Reading a nanobody interface one mutant at a time

A phenylalanine, flanked in sequence by a glutamate and an aspartate, puts an aromatic ring in a strikingly acidic stretch of a DUF2934 domain-containing protein from Paracoccus yeei. That protein is our target, and the binder is a nanobody. All structures and binding outcomes here are predictions from modeled complexes, not measurements.

Target sequence: MAAVPALAEVETPIAALYGEWEKATRAVELAMAEGKFDDDEFDVIVGAQTDIEDQISRMKPMNLRDLAMKLYARASAGKCDLPPSQYCPGLWDEARELISA

Starting nanobody: QVQLQESGGGLVQSGGSLRLSCAASRNDLIFRYMGWYRQAPGNQRELVASILRNGRINYVDSVKGRFTISRDIAENTVYLQMNSLNPEDTAVYYCKGLLFINGVNEVYWGKGTQVTVSS

Folding the sequences together gives this model.
Amino acid sequence: MAAVPALAEVETPIAALYGEWEKATRAVELAMAEGKFDDDEFDVIVGAQTDIEDQISRMKPMNLRDLAMKLYARASAGKCDLPPSQYCPGLWDEARELISA
Amino acid sequence: QVQLQESGGGLVQSGGSLRLSCAASRNDLIFRYMGWYRQAPGNQRELVASILRNGRINYVDSVKGRFTISRDIAENTVYLQMNSLNPEDTAVYYCKGLLFINGVNEVYWGKGTQVTVSS
């Protein structure tokens, strides 16, 4: 691993997708607040948000921050209970791995 | 096949309350979102409230503070508690569910339930 200046660090893939998820989440919130679009437009906006959530769900976190972002997106900032293992296969194994690292 | 069935509509006086329910015919599928739309005579159908797969809830401004969407995940049922109803809320209310199956969004609509608010 080459030494890299602190100001030039590269985001993990999960962190990059989490940024896109935040933008997509804002778009959903604005669409609801406006209330002036047909239902097809809302479906596209929600689809973009949930597509990103699905992508993050399939990715292995590289560090504890990645795991936190993955959990946060799945639980919508704590508005849902954390999922049991049958609904998030591998998630708890990923957490255990990072704890042991 | 998935079917959505609304219930709980009816006639209510201004200031009153109603609770709508929408049950999916299967409880083993997770919608990308479920939501309530309404259509008054002569108007386009409008989004009222939605609850996303991840639990995020959104409302149109005209119902904020008066309406509450919730869900029962185990029964795959979504609810709309409507308080402080006024005649402008009179409409047919439709339940919608969006599923992602085989790489595409599939839209499911209920048949609708009438809500009438008398002055």
């Amino acid at each position: 691993m080459a030494a890299v200046p602190a100001l030039a660090e590269v985001e993990t893939p999960i962190a990059a997708l989490y940024g896109e998820w935040e933008k997509a989440t804002r778009a959903v919130e604005l669409a609801m607040a406006e209330g002036k679009f047909d239902d097809d437009e809302f479906d596209v906006i929600v689809g973009a948000q949930t597509d990103i959530e699905d992508q993050i769900s399939r990715m292995k976190p590289m560090n504890l921050r990645d795991l936190a972002m993955k959990l946060y997106a799945r639980a919508s900032a704590g508005k849902c209970d954390l999922p049991p293992s049958q609904y998030c296969p591998g998630l708890w194994d990923e957490a255990r791995e990072l704890i042991s690292a | 096949q998935v079917q959505l069935q609304e219930s709980g509509g009816g006639l209510v006086q201004s200031g009153g309350s109603l609770r709508l329910s929408c049950a999916a015919s299967r409880n083993d599928l997770i919608f990308r979102y479920m939501g309530w739309y309404r259509q008054a005579p002569g108007n386009q159908r409008e989004l009222v409230a939605s609850i996303l797969r991840n639990g995020r809830i959104n409302y149109v401004d005209s119902v904020k503070g008066r309406f509450t969407i919730s869900r029962d995940i185990a029964e795959n049922t979504v609810y709309l508690q409507m308080n402080s109803l006024n005649p402008e809320d009179t409409a047919v209310y439709y339940c919608k569910g969006l599923l992602f199956i085989n790489g595409v969004n599939e839209v499911y609509w209920g048949k609708g339930t009438q809500v009438t608010v008398s002055s």

Numbering runs sequentially along each chain, not by an antibody scheme. Mutations are always in the binder, and each mutant is built on and compared with the running best, initially the starting nanobody.

Does Tyr33Phe leave binding intact? Prediction: no, it impairs binding. The binder's Tyr33, in the CDR1 loop, rests against target Phe42 and Val46 and hydrogen-bonds to target Asp43. Phenylalanine keeps the ring but lacks the hydroxyl, and the mutant has no reliable modeled pose. That suggests the bond to Asp43 matters.

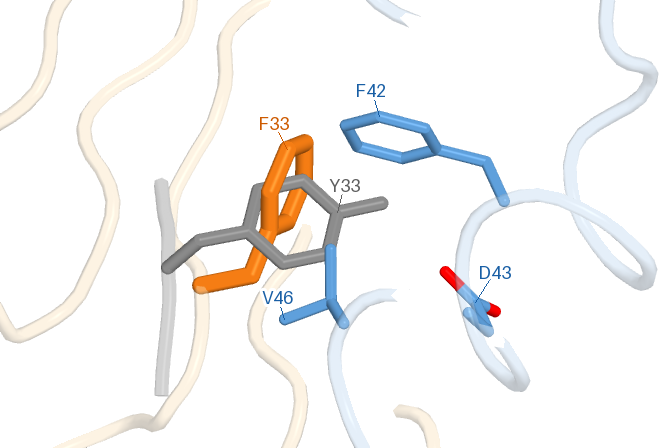
Tyr33Phe beside target Phe42, Asp43 and Val46, with the old side chain gray, the new one orange and target residues blue. These views use one predicted model apiece and draw its polar contacts as dashes; the description keeps to bonds found in a majority of the models.

Is the Tyr33Phe+Gly55Asp version a better binder than the running best? Prediction: no, it is a poorer one. The hydroxyl is missing again, and the binder's Gly55 in CDR2, which only grazes target Cys80, becomes an acid. The complex remains uncertain. Since Tyr33Phe is unfavorable alone, we learn little about the aspartate.

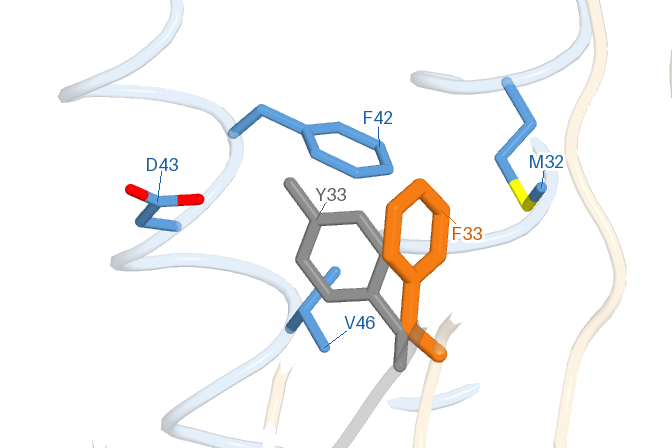
Tyr33Phe in the double mutant, with target Met32, Phe42, Asp43 and Val46.

If Leu98Thr is made, does binding suffer? Prediction: yes, severely. The binder's Leu98, in CDR3, lies against target Asp43. Threonine is shorter and more polar, and no dependable pose emerges. Leucine may be covering the aspartate in a way threonine cannot.

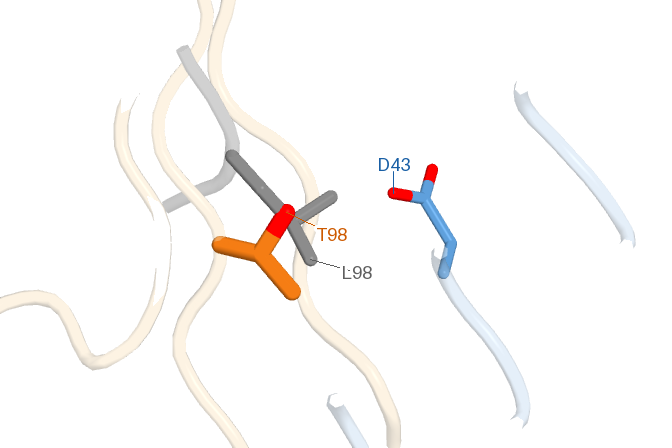
Leu98Thr next to target Asp43.

What is the expected outcome of Arg53Ser+Arg56Gln? Prediction: likely much impaired. In CDR2, the binder's Arg53 forms salt bridges with target Glu53 and Asp54 and hydrogen-bonds to the backbone of target Thr50. Its Arg56 pairs with target Glu29 and bonds to target Ser76. The mutant cannot be placed with confidence. Removing two positive charges facing an acidic surface is plausibly costly, though their effects cannot be separated here.

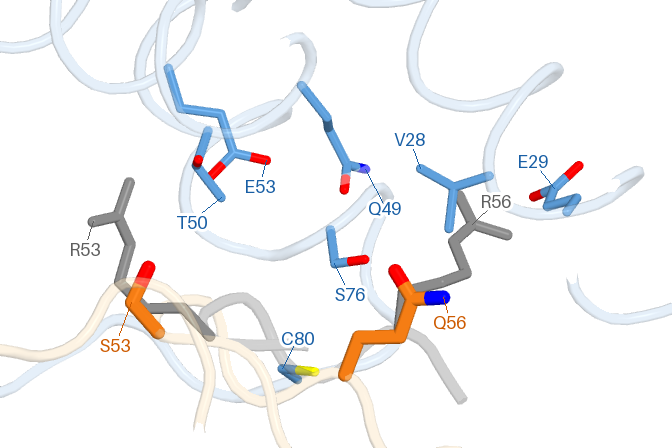
Arg53Ser+Arg56Gln with target Glu29, Thr50, Glu53 and Ser76.

How does Leu52Ile affect the thermodynamic favorability of binding? Prediction: it drops steeply. The binder's Leu52, in CDR2, makes a hydrophobic contact with target Val46. Isoleucine is the same size but branches nearer the backbone, and the modeled arrangement becomes unreliable. Shape seems to count here as well as greasiness.

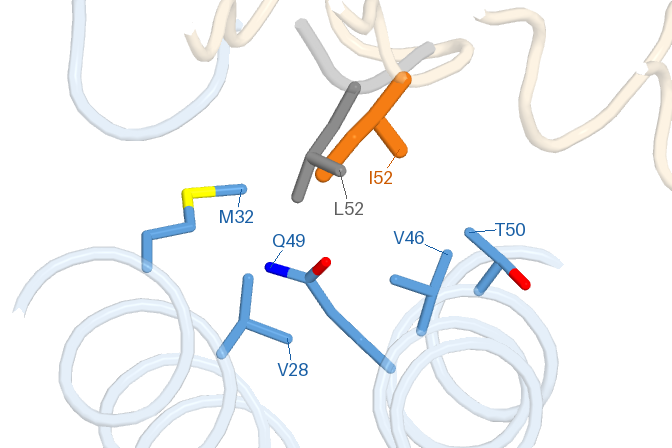
Leu52Ile among target Val28, Met32, Val46 and Thr50.

Does binding survive Arg32Gln unharmed? Prediction: no, it weakens. The binder's Arg32, in CDR1, leans on and hydrogen-bonds to target Thr50 while forming salt bridges with target Asp51 and Asp54. Glutamine can offer hydrogen bonds but no charge, which may be why it yields no convincing pose.

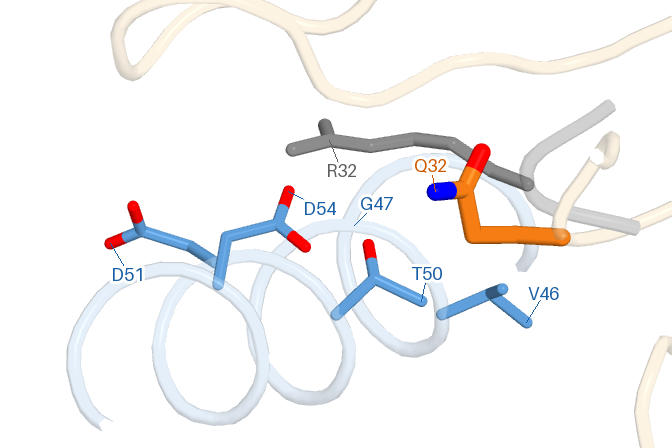
Arg32Gln near target Thr50, Asp51 and Asp54.

Is the Arg56Ile version a better binder? Prediction: yes, it is. Arginine has its bonds to target Glu29 and Ser76, but also sits near the like charge of target Lys79. Isoleucine instead nestles against target Trp21 and Ala77. The binder's Asn54 gains contacts with target Ala73 and Arg74 but releases target Glu53, and its Arg32 loses the bridge to target Asp54. Relief from repulsion and new packing may outweigh those losses. This mutant becomes the running best.

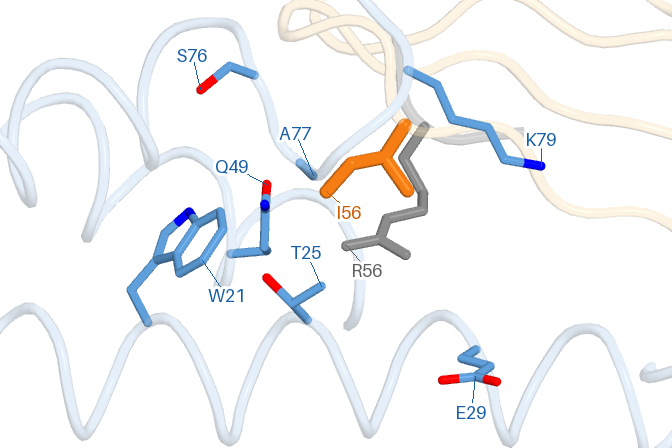
Arg56Ile with target Trp21, Glu29, Ser76, Ala77 and Lys79.

Would binding suffer with Gly55Phe? Prediction: yes, greatly. In the running best, the binder's Gly55 has no lasting contact with the target, and adding a ring leaves the complex unresolved. The contacts do not explain why, although a bulky residue may be hard to accommodate in this version of CDR2.

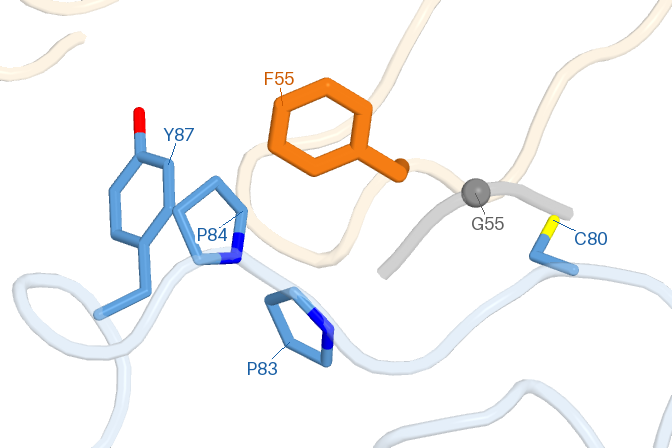
Gly55Phe near target Cys80, Pro83, Pro84 and Tyr87.

What should we expect from Ile56Asn+Leu98Tyr? Prediction: likely far weaker binding. A small polar amide replaces the isoleucine touching target Trp21 and Ala77, and a large aromatic replaces the leucine over target Asp43. With no trustworthy pose, either mutation or both could be responsible.

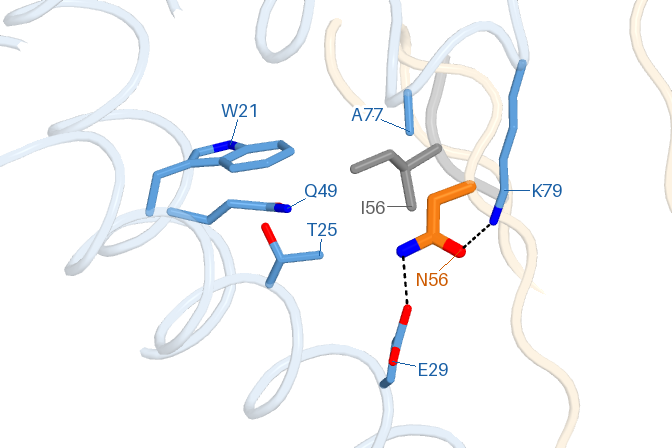
Ile56Asn in the double mutant, with target Trp21, Glu29, Ala77 and Lys79.

What does Leu98Val do to the favorability of binding? Prediction: it falls sharply. Valine is nonpolar, yet like threonine it gives no clear pose, so polarity alone is unlikely to explain the earlier result. Both are short and branch near the backbone, suggesting that the contact with target Asp43 needs leucine's reach or shape.

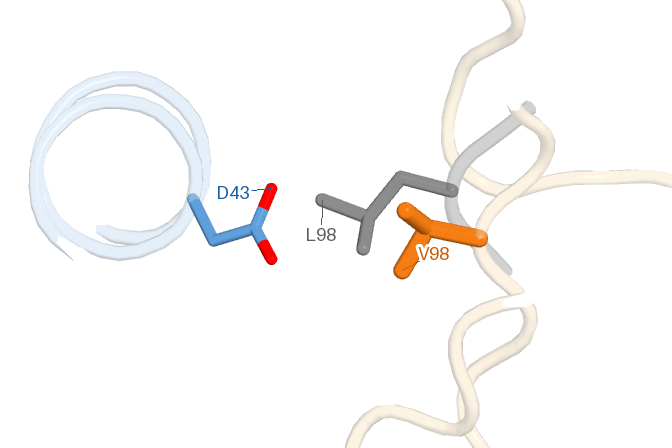
Leu98Val next to target Asp43.

Does Ser50Val leave binding intact? Prediction: yes, essentially untouched. The binder's Ser50, in CDR2, touches target Phe42. Valine keeps that contact and also reaches target Met32. There appears to be room for it, but the extra packing brings no clear benefit, so serine stays.

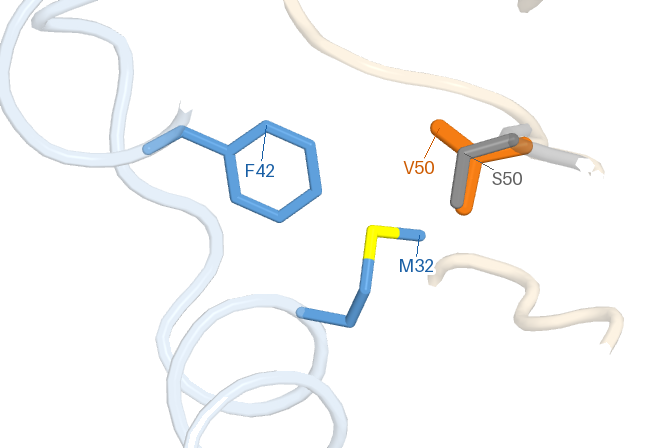
Ser50Val beside target Met32 and Phe42.

Does Asn58His make a better binder than the running best? Prediction: no, a poorer one. The binder's Asn58, in CDR2, lies against target Glu29 and Met32, whereas histidine keeps only Met32. The binder's Ser50 also leaves target Phe42, and its Ile56 leaves target Trp21. The rigid ring may unsettle its neighbors.

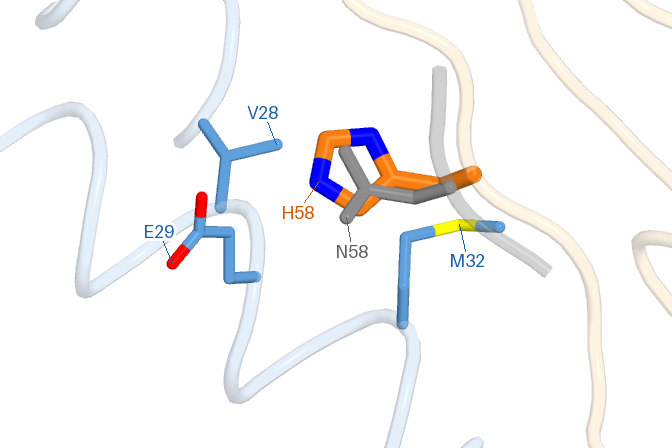
Asn58His with target Val28, Glu29 and Met32.

If Ile56Gln+Asn58Leu is made, does binding suffer? Prediction: no, it improves. Glutamine trades packing on target Trp21 and Ala77 for a hydrogen bond to target Gln49. Leucine gives up target Glu29 but keeps target Met32, a natural partner for a nonpolar side chain. The binder's Arg32 and Asn54 recover their bonds to target Asp54 and Glu53, respectively, and its framework Ile73 meets target Tyr87, though its Ser50 slips off target Phe42.

Neither mutation can take sole credit, and both enter the running best. Since glutamine at 56 is workable here, the earlier Arg53Ser+Arg56Gln result may owe more to losing the binder's Arg53.

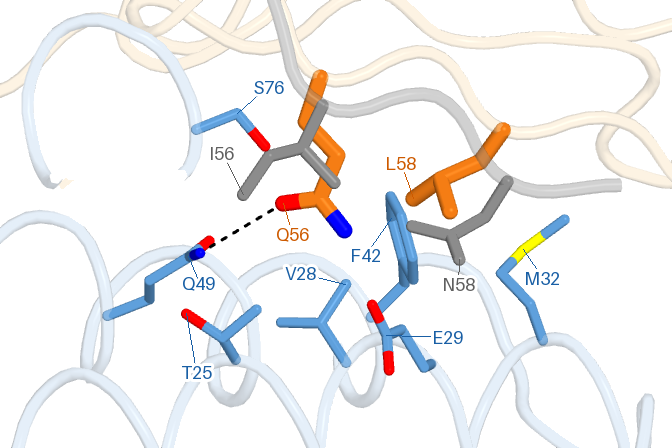
Ile56Gln+Asn58Leu with target Glu29, Met32, Phe42 and Gln49.

What is the expected outcome of Arg32Lys? Prediction: likely impaired. Lysine keeps the charge and the bridge to target Asp51, and bonds to target Thr50, but misses target Asp54. The binder's Asn105 picks up a bond to target Asp51, while its Asn54 loses target Glu53 and Arg74 and its Leu47 loses target Phe42. Taken with Arg32Gln, this suggests a need for arginine's broad charged tip, which can span both aspartates.

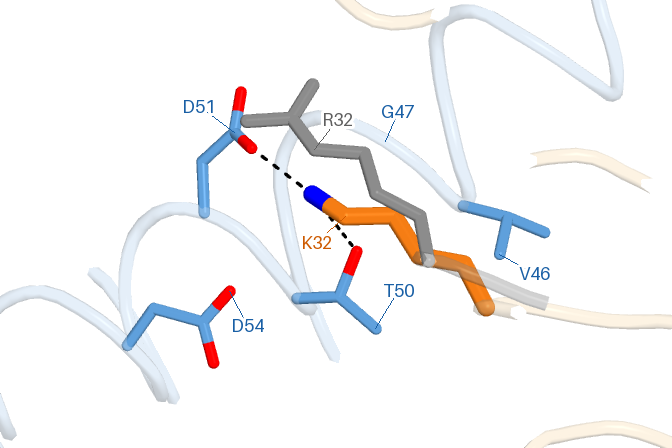
Arg32Lys near target Thr50, Asp51 and Asp54.

How is the favorability of binding affected by Ser50Leu? Prediction: it goes down. Leucine packs against target Phe42, which serine now only brushes. However, the binder's Leu47 loses that same ring, its Trp109 loses target Asp39, and its Arg32 loses target Asp54. Its Arg53 also ends up near the like charge of target Arg74. Valine was tolerated in an earlier background, so leucine may simply be too large.

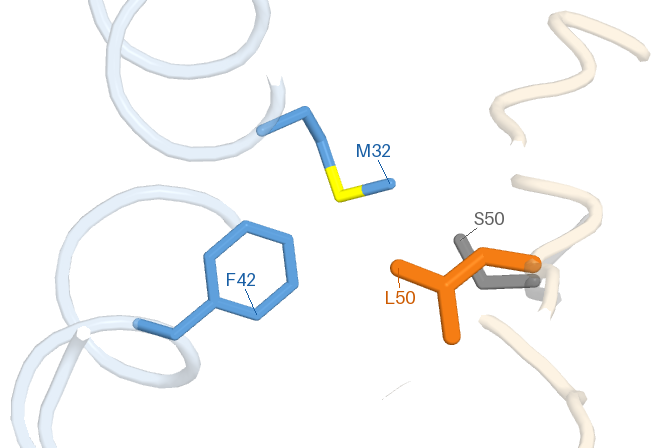
Ser50Leu beside target Met32 and Phe42.

Does Gly55Phe, made on the current running best, leave binding intact? Prediction: yes, and it improves it. Where glycine skims target Cys80, the ring settles against target Cys80, Pro83, Pro84 and Tyr87. Prolines and tyrosine offer good surfaces for aromatic packing. The binder's Ile30 gains target Gln86 and its Ser50 regains target Phe42, although its Asn54 stops packing on target Ser76 and its Arg53 nears target Arg74.

The same mutation was strongly unfavorable beside the binder's Ile56 and Asn58. Gln56 and Leu58 are the only sequence differences, so one or both presumably let the loop present the ring. Phe55 joins the running best.

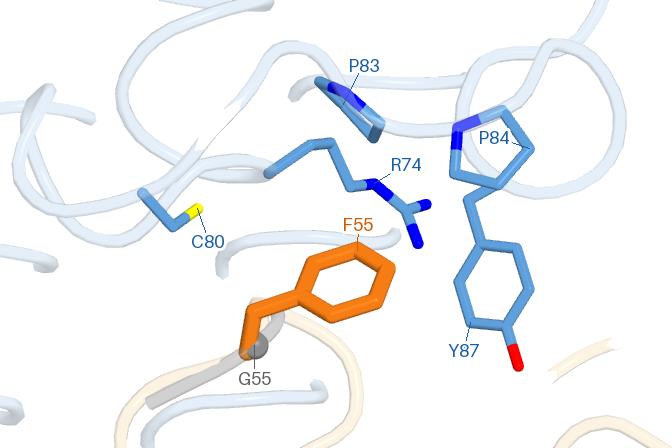
Gly55Phe with target Arg74, Cys80, Pro83, Pro84 and Tyr87.

Is the Phe100Arg version a better binder? Prediction: no, it is a much poorer one. The binder's Phe100, in CDR3, hardly reaches target Asp51. Arginine forms a salt bridge there and touches target Gly47, but the whole pose shifts. Despite some new contacts, including a bond from the binder's Tyr37 to target Asp39, its Ile30 leaves target Gln86 and Tyr87 and its Arg45 loses a bridge to target Asp39. The local charge pair seems to come at the expense of the wider fit.

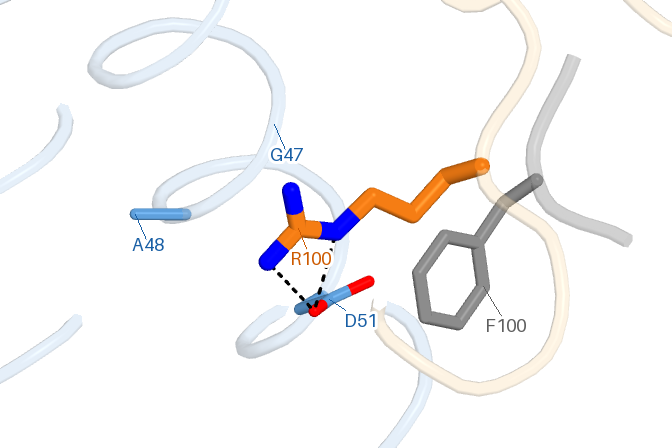
Phe100Arg near target Gly47, Ala48 and Asp51.

Would binding suffer with Asn54Lys? Prediction: yes, badly. The binder's Asn54, in CDR2, hydrogen-bonds to target Glu53, lies against target Arg74 and shares a backbone hydrogen bond with target Ser76. Lysine produces no credible pose. Its length and its positive charge so near Arg74 may both be unwelcome.

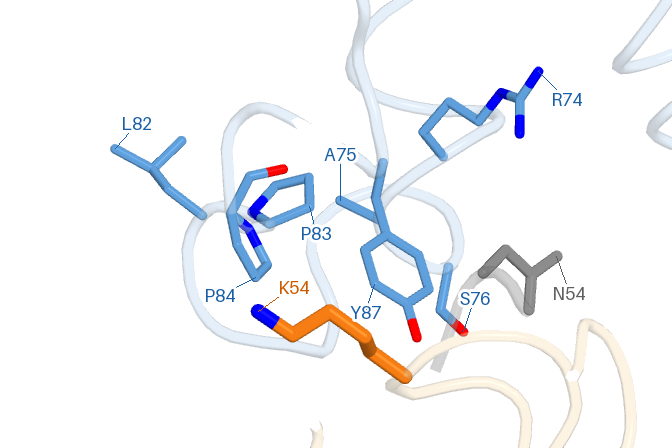
Asn54Lys laid onto the earlier design's pose, with target Arg74, Ala75 and Ser76.

The best design overall carries Gly55Phe+Arg56Gln+Asn58Leu, all in CDR2. It is predicted to bind far better than the starting nanobody, with a confidently modeled interface.

Final sequence: QVQLQESGGGLVQSGGSLRLSCAASRNDLIFRYMGWYRQAPGNQRELVASILRNFQILYVDSVKGRFTISRDIAENTVYLQMNSLNPEDTAVYYCKGLLFINGVNEVYWGKGTQVTVSS

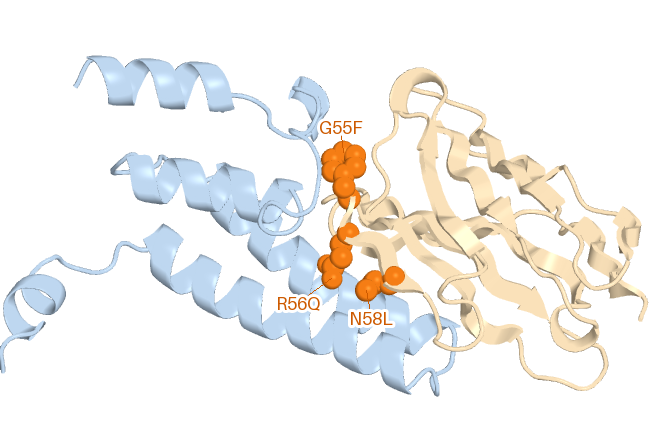
The whole final complex, with the target pale blue, the binder pale orange and side chains that differ from the start as orange spheres.

So what does this target want? Along its acidic face, the predictions favor arginine at binder position 32 for target Asp51 and Asp54, and probably at 53 for target Glu53 and Asp54. They favor the binder's Tyr33, hydroxyl included, and Leu98 at target Asp43, Leu52 against target Val46, and a compact, neutral Asn54 beside target Arg74. The binder's Tyr37, Arg45, Lys96 and Trp109 gather around target Asp39, though none is tested by mutation.

In CDR2, the predictions favor a combination: Phe55 on the target's proline and tyrosine patch, Gln56 bonding to target Glu29 and Gln49, and Leu58 against target Val28, Glu29, Met32 and Phe42. Binder position 50 does best with something small, serine or valine.

They disfavor seemingly conservative swaps at binder positions 32, 33, 52 and 98, leucine at 50, histidine at 58, and added positive charge at 54 or 100. They also favor judging a side chain together with its neighbors, since the ring at 55 helps only once positions 56 and 58 have changed to Gln and Leu.